Design review of a nanobody against a DUF3601 domain-containing protein

The target was a DUF3601 domain-containing protein, or possibly one domain of it, with this sequence: MWEMITREFNGRHYHIEFLREYSTYDRHIDGAWIAILKIKRNKEIVFHYEYGKITDRMDDFDKIIYQEIVDTYNKL

The binder was a nanobody (VHH), which started as: ELQLVESGGGLVQAGGSLTVSCAASGFTFSSNNLGWSRQAPGKERELVAYIFSSGNTFYEDTVKGRFTISRDNAKNTLYLQMNSLKPEDTAMYYCARLNVLVGGNNYWGQGTQVTVSG

Structure prediction before any mutation:
Amino acid sequence: MWEMITREFNGRHYHIEFLREYSTYDRHIDGAWIAILKIKRNKEIVFHYEYGKITDRMDDFDKIIYQEIVDTYNKL
Amino acid sequence: ELQLVESGGGLVQAGGSLTVSCAASGFTFSSNNLGWSRQAPGKERELVAYIFSSGNTFYEDTVKGRFTISRDNAKNTLYLQMNSLKPEDTAMYYCARLNVLVGGNNYWGQGTQVTVSG
């Protein structure tokens, strides 16, 4: 279950890609459904989660995007 | 039927404090994320603070540590406490319900003017 979203938010252009799997797993985000999440601001990767491996360079407004993704899609 | 009504703006001296309020109706307040935006003359509207239904808060860098966003779900009211005000904080302040991920309309109230002198 791959999803891709593009969004303009507060003068920024975001590309978001994420994978939801069919079951929960300890190495998904919060032990829930999202296995892989990549957030680009403009052309820079500001967040990359992959089965527990994390690269995080998000500022507060990037974190709004992250939290909206998790609240909306980290469930089935 | 969705309504956002700001109040509490006014004239304040630099270094002073002010709280603006937003009365909300026409949607389930407690399950919605909300924010405060501002627009100064000749500038674009900018988000200054955002609060999730969970209570998580996020701030624009230049207001961090000076402004506090909060919500009262029992009163369907959003607040912005502004401390250590500067002349550059002068703007029309709008309560906002934004569509961050999903397409659709953003909603703002009519705004409340905050003017910081001195």
């Amino acid at each position: 279950m791959w999803e891709m979203i593009t969004r303009e938010f507060n003068g920024r252009h975001y590309h978001i890609e994420f994978l939801r799997e069919y079951s929960t797993y300890d190495r998904h985000i919060d032990g829930a459904w999202i296995a892989i999440l990549k957030i680009k601001r403009n052309k820079e990767i500001v967040f990359h989660y992959e089965y527990g491996k994390i690269t995080d360079r998000m500022d507060d407004f990037d974190k709004i995007i992250y939290q909206e993704i998790v609240d909306t899609y980290n469930k089935l | 039927e969705l309504q956002l009504v700001e109040s509490g703006g006014g004239l304040v001296q630099a270094g002073g404090s002010l709280t603006v309020s937003c009365a909300a109706s026409g949607f389930t307040f407690s399950s919605n994320n909300l924010g405060w935006s501002r627009q100064a003359p000749g500038k674009e509207r900018e988000l200054v603070a955002y609060i999730f239904s969970s209570g998580n808060t996020f701030y624009e860098d230049t207001v961090k540590g000076r402004f506090t966003i909060s919500r009262d779900n029992a009163k369907n009211t959003l607040y912005l406490q502004m401390n250590s005000l500067k002349p550059e904080d002068t703007a029309m302040y709008y309560c906002a319900r934004l569509n961050v991920l999903v397409g659709g309309n953003n909603y703002w109230g009519q705004g409340t003017q905050v003017t910081v002198s001195g």

The site combined a helical face of the target, running from Asp60 past Glu68, with strand residues Arg7 and Phe9 and loop residue Asn10. Numbering is sequential along each chain and follows no antibody scheme. All structures and outcomes here were computed predictions, not laboratory measurements.

In the starting model, the binder's CDR2 loop lay along the helical face, while CDR3 reached both helix and strand. Asn33 in CDR1 hydrogen-bonded to target Glu68. In the framework, Leu47 lay against target Phe9 and Phe61, and Lys64 formed a salt bridge with target Asp60. Each trial changed the binder and was compared with the working design, meaning the best one up to that point.

1. Phenylalanine 58 was changed to leucine and asparagine 99 to isoleucine. Phe58 had rested on target Asp60, Lys63 and Ile64, and Asn99 had made a backbone hydrogen bond to target Arg7. Predicted binding was reduced. Leu58 no longer reached target Lys63, while Ile99 lost the Arg7 bond and only grazed target Glu68. That glutamate gained backbone bonds from binder Val100 and Leu101 but lost its bond to binder Asn33. The losses probably outweighed the gains.

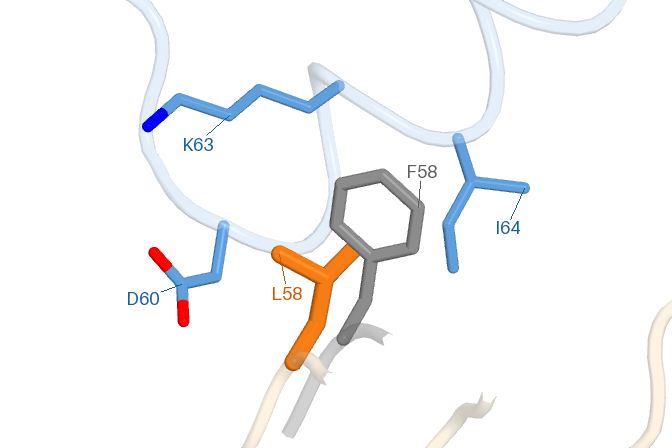
Phenylalanine 58 to leucine, with the old side chain gray, the new one orange, and target Asp60, Lys63 and Ile64 blue. These views use one predicted model apiece and draw its polar contacts as dashes; the description keeps to bonds found in a majority of the models.

2. This trial changed phenylalanine 52 to methionine and valine 102 to asparagine. Phe52 had covered target Ile64, Gln67 and Glu68, whereas Val102 had only brushed target Arg7. The pair was predicted to be neutral and was not kept. Met52 reached the same three residues, Asn102 had no stable contact, and binder Val100 lost target Ile64. A flexible nonpolar chain could apparently stand in for the ring.

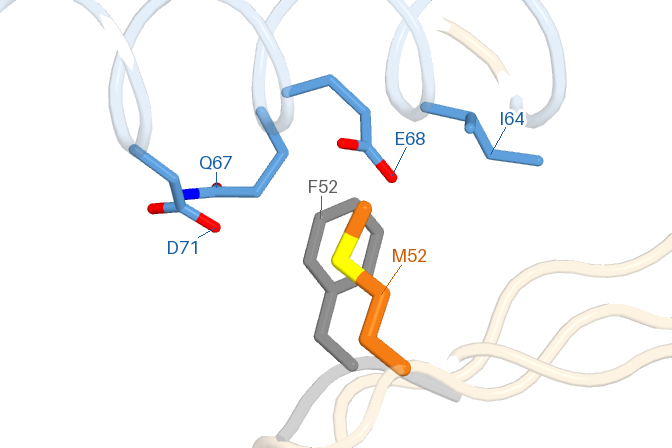
Phenylalanine 52 to methionine, beside target Ile64, Gln67, Glu68 and Asp71.

3. Phenylalanine 52 to methionine was combined with serine 53 to proline, asparagine 56 to arginine and asparagine 105 to tyrosine. Apart from Phe52 on the helix, only Asn56 had touched the target, lightly, at Gln67. The predicted effect was negative. Arg56 packed against and hydrogen-bonded to target Gln67, but Met52 lost target Ile64 and Glu68. The proline or arginine may have shifted CDR2, costing more than the new bond supplied.

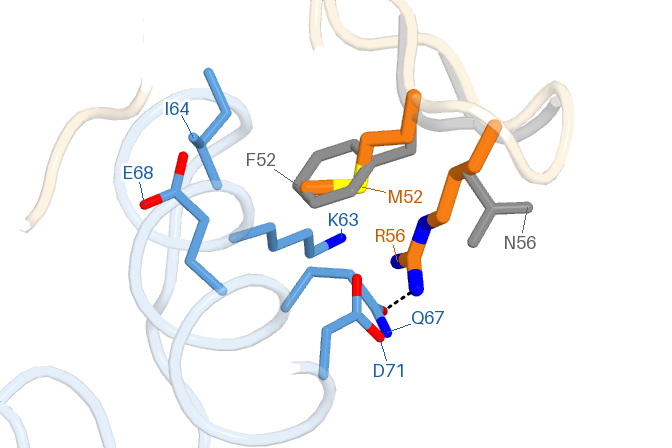
Phenylalanine 52 to methionine and asparagine 56 to arginine, near target Ile64, Gln67 and Glu68.

4. In CDR3, asparagine 99 went to serine and valine 100 to glycine. Both had made backbone bonds to target Arg7, and Val100 had also nestled against target Phe9, Ile64 and Glu68. Predicted binding was greatly reduced, and the binder could not be placed reliably. Glycine removes the nonpolar side chain and loosens the backbone, which plausibly cost the loop an anchor.

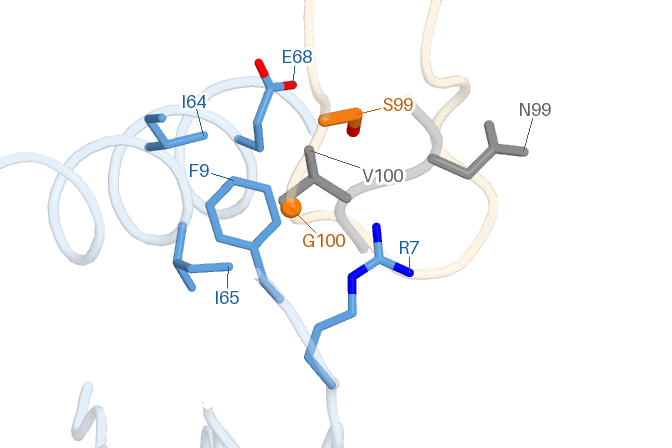
Valine 100 to glycine and asparagine 99 to serine, near target Arg7, Phe9 and Glu68.

5. The changes were phenylalanine 52 to valine, phenylalanine 58 to aspartate, asparagine 99 to arginine and valine 100 to tryptophan. Both rings had touched target Ile64, and both CDR3 residues had bonded to target Arg7. The set was predicted to be strongly deleterious, leaving no dependable model of the complex. An acid beside target Asp60 and a bulky ring in valine's place were both possible causes.

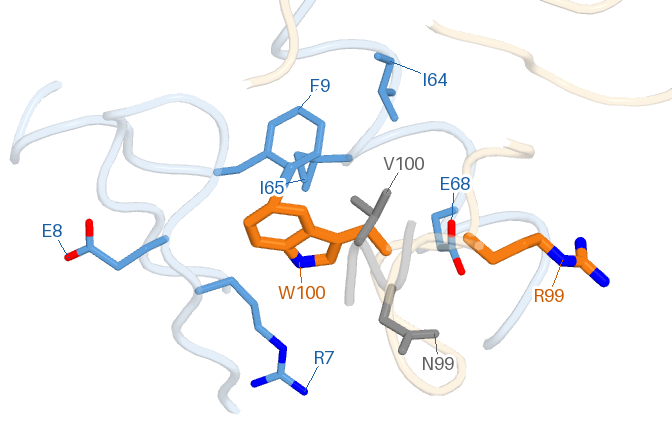
Valine 100 to tryptophan and asparagine 99 to arginine, near target Arg7, Phe9 and Glu68.

6. Tyrosine 50 to tryptophan came with phenylalanine 58 to leucine, tyrosine 59 to alanine and asparagine 99 to leucine. Tyr50 and Phe58 had shared target Ile64, while Tyr50, Tyr59 and Asn99 had hydrogen-bonded to target Glu68, Asp60 and Arg7, respectively. The predicted effect was strongly negative, and the binder's position became uncertain. Tryptophan is larger than tyrosine and lacks its hydroxyl, which may have compounded thinner packing at position 58.

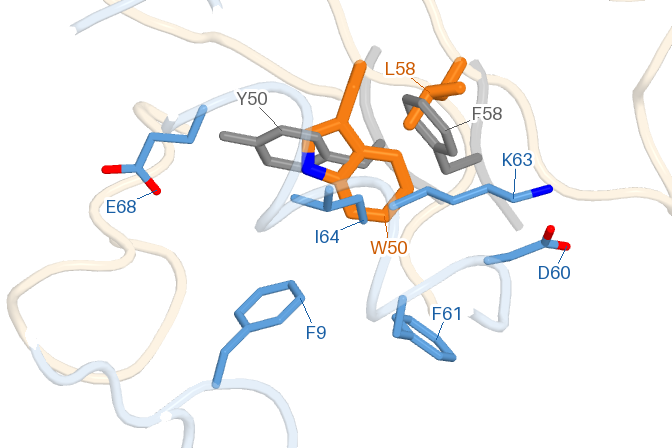
Phenylalanine 58 to leucine and tyrosine 50 to tryptophan, near target Asp60, Ile64 and Glu68.

7. This trial took phenylalanine 52 to methionine, leucine 98 to isoleucine, and valines 100 and 102 to proline. Phe52 had lain on the helix, Val100 had bonded to target Arg7, and Leu98 and Val102 had skimmed target Phe9 and Arg7, respectively. Predicted binding was reduced. Ile98 and Pro102 firmed up those light contacts, but Met52 and Pro100 both lacked target Ile64, and the backbone bond from position 100 disappeared. Proline's constrained backbone may have suited that position poorly.

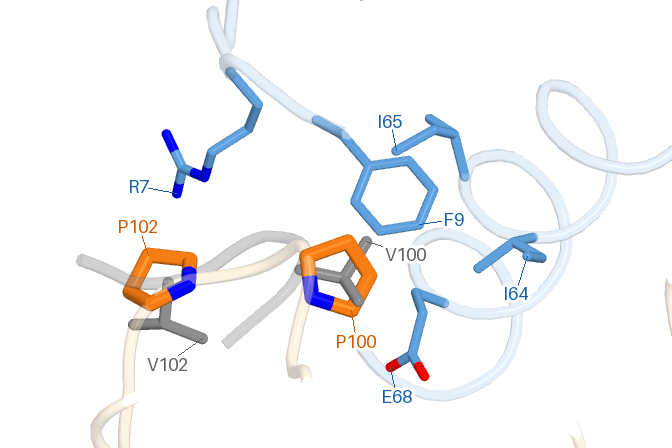
Valines 100 and 102 to proline, beside target Arg7, Phe9 and Glu68.

8. Asparagine 33 was changed to aspartate, phenylalanine 58 to tyrosine, valine 102 to threonine and glycine 103 to proline. Asn33 had bonded to target Glu68, Phe58 had sat on the helix, and the other two had grazed target Arg7. The combination was predicted to be deleterious, with no trustworthy contacts to inspect. Repulsion between binder Asp33 and target Glu68 was one plausible reason.

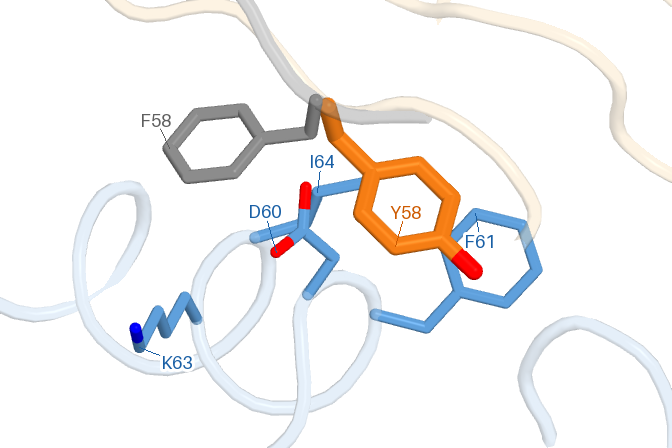
Phenylalanine 58 to tyrosine, overlaid on the working design's pose near target Asp60, Lys63 and Ile64.

9. Tyrosine 50 and phenylalanine 58 both went to leucine, leucine 98 to valine and asparagine 106 to aspartate. The two rings had covered target Ile64, with Tyr50 also bonding to target Glu68, and the others had lightly touched target Phe9 and Arg7. Predicted binding was sharply reduced, and no reliable arrangement emerged. Giving up two broad aromatic surfaces and a hydroxyl probably weakened the modelled hold on the helix.

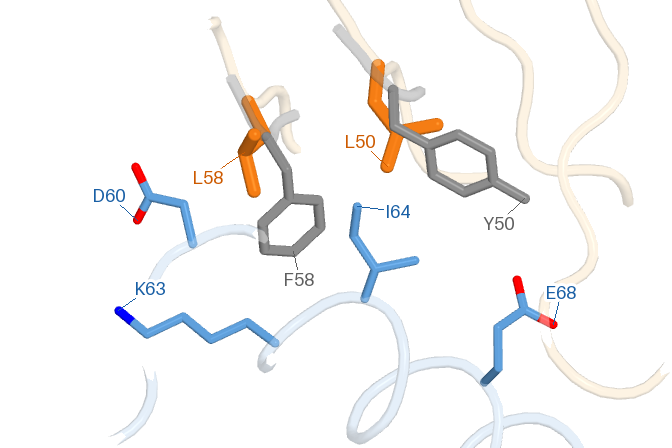
Phenylalanine 58 and tyrosine 50 to leucine, near target Asp60, Lys63, Ile64 and Glu68.

10. Phenylalanine 58 to aspartate was paired with leucine 101 to glutamine. Phe58 had contacted target Asp60, Lys63 and Ile64, and Leu101 had leaned on target Glu68 and Ile69. The predicted effect was strongly negative, and the complex could not be modelled with confidence. Both changes put polar groups where nonpolar side chains had met isoleucines, so burying them was probably costly.

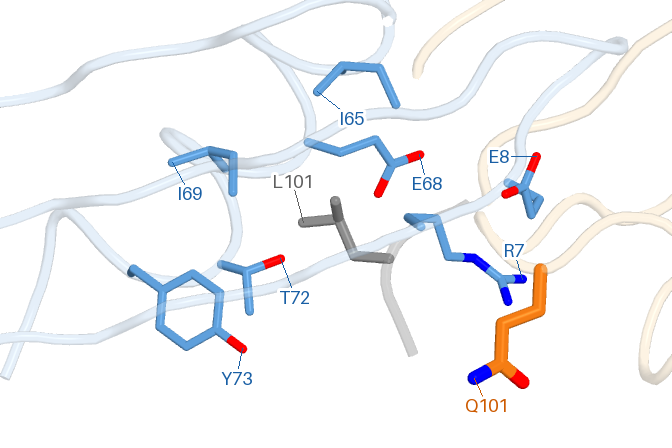
Leucine 101 to glutamine, overlaid on the working design's pose near target Glu68, Ile69 and Thr72.

11. The changes were phenylalanine 52 to lysine and valine 100 to glutamate. Both old side chains had touched target Ile64 and Glu68, and Val100 had also met target Arg7 and Phe9. This pair was predicted to be highly deleterious and left the binder's placement unresolved. Binder Glu100 would have faced nonpolar residues and another acid, a likely penalty, although the lysine may have contributed.

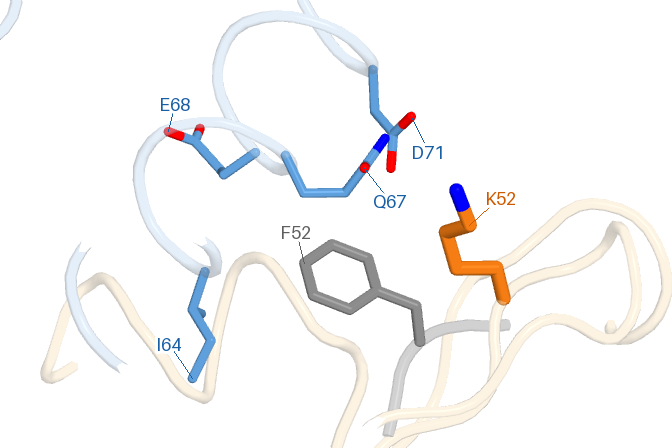
Phenylalanine 52 to lysine, beside target Ile64, Gln67, Glu68 and Asp71.

12. Leucine 101 went to valine and glycine 103 to serine. Leu101 had reached target Glu68 and Ile69, while Gly103 had made only slight contact with target Arg7. Predicted binding was reduced, and the new contacts could not be assigned reliably. Valine is nonpolar but shorter, so reach may have mattered. Alternatively, serine may have disturbed the loop's turn.

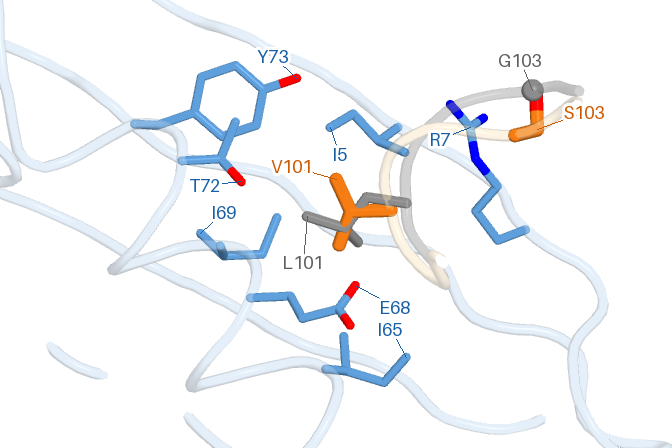
Leucine 101 to valine and glycine 103 to serine, near target Arg7, Glu68 and Ile69.

13. Phenylalanine 58 to histidine accompanied asparagine 106 to glutamate. Phe58 had spanned target Asp60, Lys63 and Ile64, and Asn106 had just reached target Arg7. The predicted effect was strongly negative, with no convincing binding geometry. Histidine's smaller, more polar ring may have covered the helix poorly, though its effect could not be separated from that of the added charge.

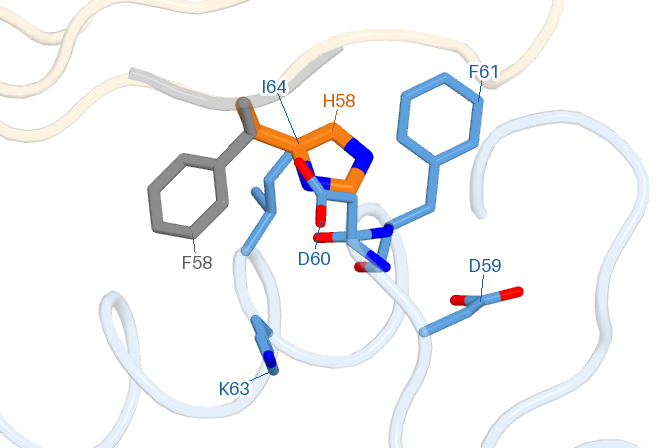
Phenylalanine 58 to histidine, overlaid on the working design's pose near target Asp60, Lys63 and Ile64.

14. This trial changed leucine 34 to phenylalanine, phenylalanine 52 to methionine, valine 102 to asparagine and asparagine 105 to serine. Only Phe52 had made firm contacts, with target Ile64, Gln67 and Glu68. Predicted binding was improved, and all four changes entered the working design. Met52 kept those contacts, and the other three residues had no lasting ones. Binder Leu47 gained packing against target Asn10 and binder Tyr50 against target Phe9, while Val100 lost target Ile64. Since the changes at 52 and 102 had been neutral in trial 2, Phe34, Ser105 or both probably helped indirectly, perhaps by adjusting how the loops sat.

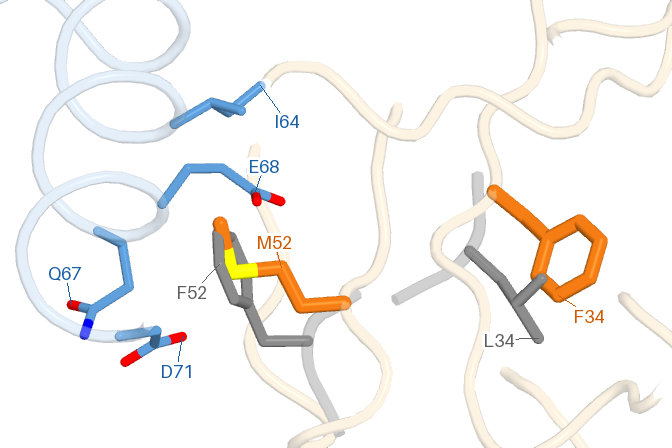
Phenylalanine 52 to methionine and leucine 34 to phenylalanine, with target Ile64, Gln67 and Glu68.

15. Tyrosine 50 went to asparagine, phenylalanine 58 to isoleucine, valine 100 to leucine and leucine 101 to histidine. Together the old residues had covered much of the site, including target Phe9, Ile64, Glu68 and Ile69. The set was predicted to be strongly deleterious, and the binder had no well-defined position. Altering the shape or polarity of four central side chains probably disrupted the fit.

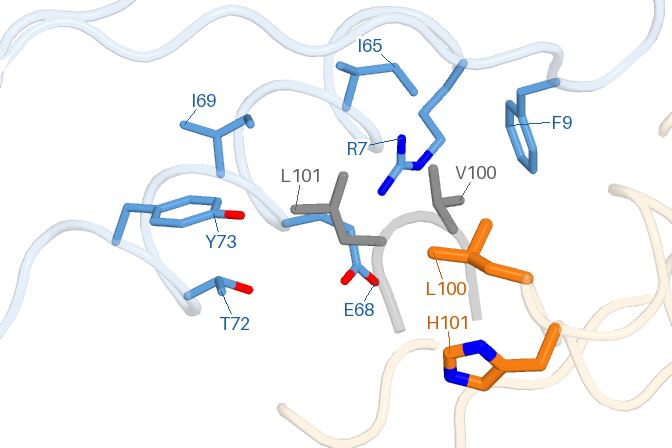
Valine 100 to leucine and leucine 101 to histidine, overlaid on the working design's pose near target Phe9, Glu68 and Ile69.

16. The changes were tyrosine 50 to leucine, phenylalanine 58 to methionine, tyrosine 59 to tryptophan and leucine 101 to threonine. The CDR2 residues had engaged target Phe9, Asp60, Lys63 and Ile64, and Leu101 had touched target Arg7, Glu68 and Ile69. Predicted binding was greatly reduced. The model was too uncertain to show why, but lost nonpolar surface in both loops was a reasonable suspect.

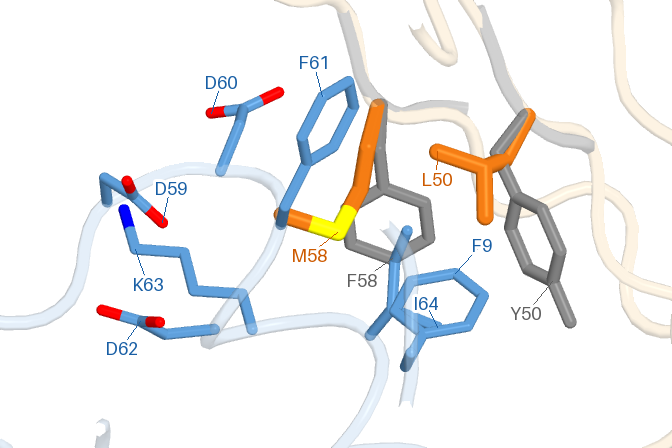
Phenylalanine 58 to methionine and tyrosine 50 to leucine, overlaid on the working design's pose near target Phe9, Asp60 and Ile64.

17. Asparagine 33 to phenylalanine was paired with tyrosine 50 to asparagine. Asn33 had hydrogen-bonded to target Glu68, and Tyr50 had bridged target Phe9 and Ile64. The predicted effect was strongly negative, without a credible docked structure. Phenylalanine's side chain cannot supply that bond, and asparagine was probably too short and polar to replace the ring.

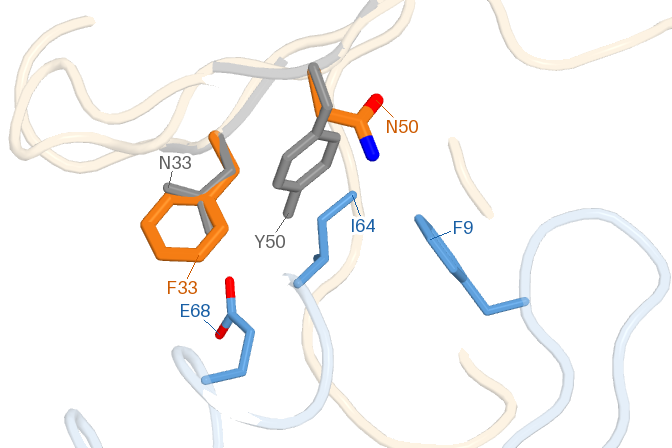
Tyrosine 50 to asparagine and asparagine 33 to phenylalanine, overlaid on the working design's pose near target Phe9, Ile64 and Glu68.

18. Asparagine 99 was changed to serine and glycine 103 to proline. Neither had a persistent target contact in the working design. Predicted binding was greatly improved, and both changes were kept. Pro103 packed against target Arg7, and Ser99 brushed target Glu68. Binder Val100 also gained packing against that arginine, and both it and Leu101 formed backbone bonds to the glutamate. Proline may have steadied CDR3 in a shape that the smaller serine accommodated. Neither change could take sole credit, and each had appeared with other partners in an unfavorable combination (trials 4 and 8).

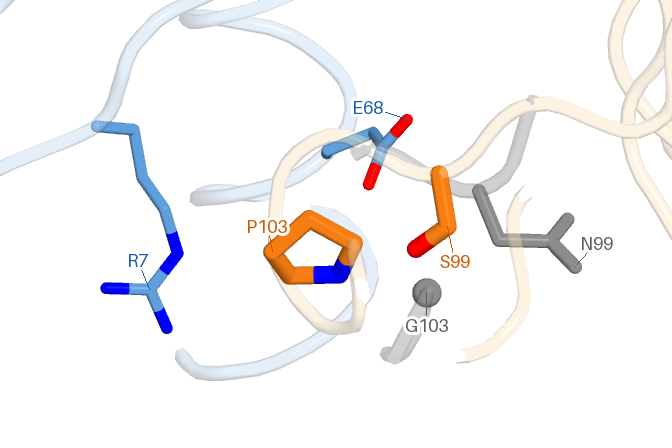
Glycine 103 to proline and asparagine 99 to serine, beside target Arg7 and Glu68.

19. Tyrosine 50 went to phenylalanine, tyrosine 59 to threonine, and both valine 100 and leucine 101 to isoleucine. Tyr50 had touched target Phe9 and Ile64 and bonded to Glu68, Tyr59 had bonded to target Asp60, and the CDR3 pair had spanned strand and helix. The set was predicted to be strongly deleterious. Phe50 kept only target Ile64, and Thr59 lost the backbone bond. Ile100 gained target Phe61 but lost Arg7, while Ile101 lost target Ile5 and Thr72. A new bond from binder Ser99 to target Glu68 did not compensate, suggesting that the tyrosine hydroxyl and exact side-chain shapes mattered.

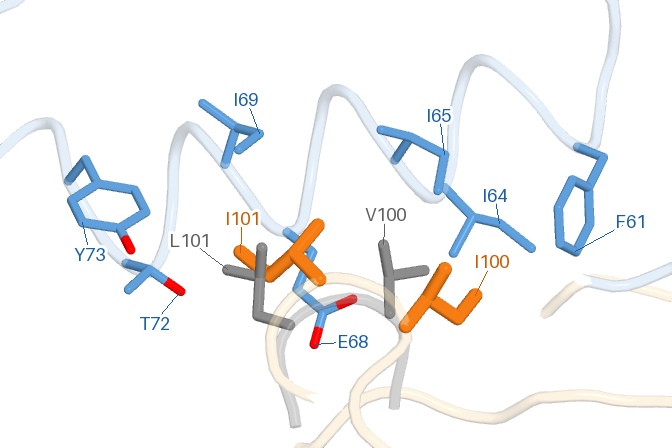
Leucine 101 and valine 100 to isoleucine, near target Phe61, Ile65, Glu68 and Thr72.

The best design overall came from trial 18 and carried Phe34, Met52, Ser99, Asn102, Pro103 and Ser105. Its predicted binding was greatly improved over the start, and its interface was modelled with confidence. Its sequence was: ELQLVESGGGLVQAGGSLTVSCAASGFTFSSNNFGWSRQAPGKERELVAYIMSSGNTFYEDTVKGRFTISRDNAKNTLYLQMNSLKPEDTAMYYCARLSVLNPGSNYWGQGTQVTVSG

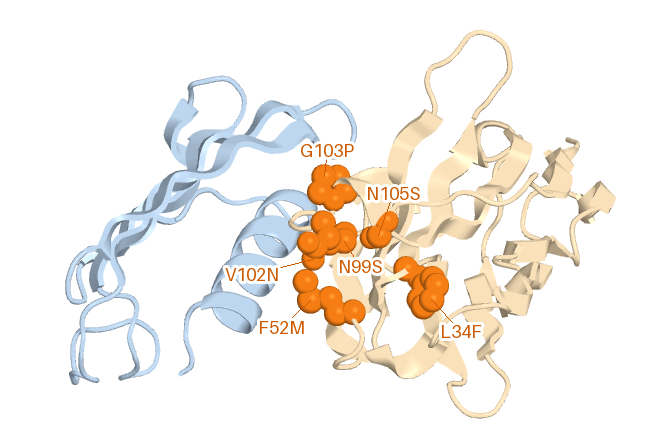
The final complex, with the target pale blue, the binder pale orange and side chains that differ from the start as orange spheres.

On the target's helical face, the predictions favored two aromatic binder residues: Tyr50, covering target Ile64 and nearby Phe9 while bonding to Glu68, and Phe58, covering target Asp60, Lys63 and Ile64. Position 52 accepted either phenylalanine or methionine. Around them, binder Leu47 met target Phe9, Asn10 and Phe61, binder Glu60 touched target Phe61, and binder Tyr59 and Lys64 held target Asp60 through a backbone bond and a salt bridge.

In CDR3, the predictions favored nonpolar Val100 and Leu101 between strand and helix, with backbone bonds to target Arg7 and Glu68, supported by a small Ser99 together with a rigid Pro103. Every trial that altered binder position 50, 58, 100 or 101 reduced predicted binding, although none changed one of them alone. The predictions therefore favored preserving those four side chains, avoiding charge, extra bulk or shortening there, keeping new acids away from target Asp60 and Glu68, and seeking gains in the neighboring residues that shape the loops.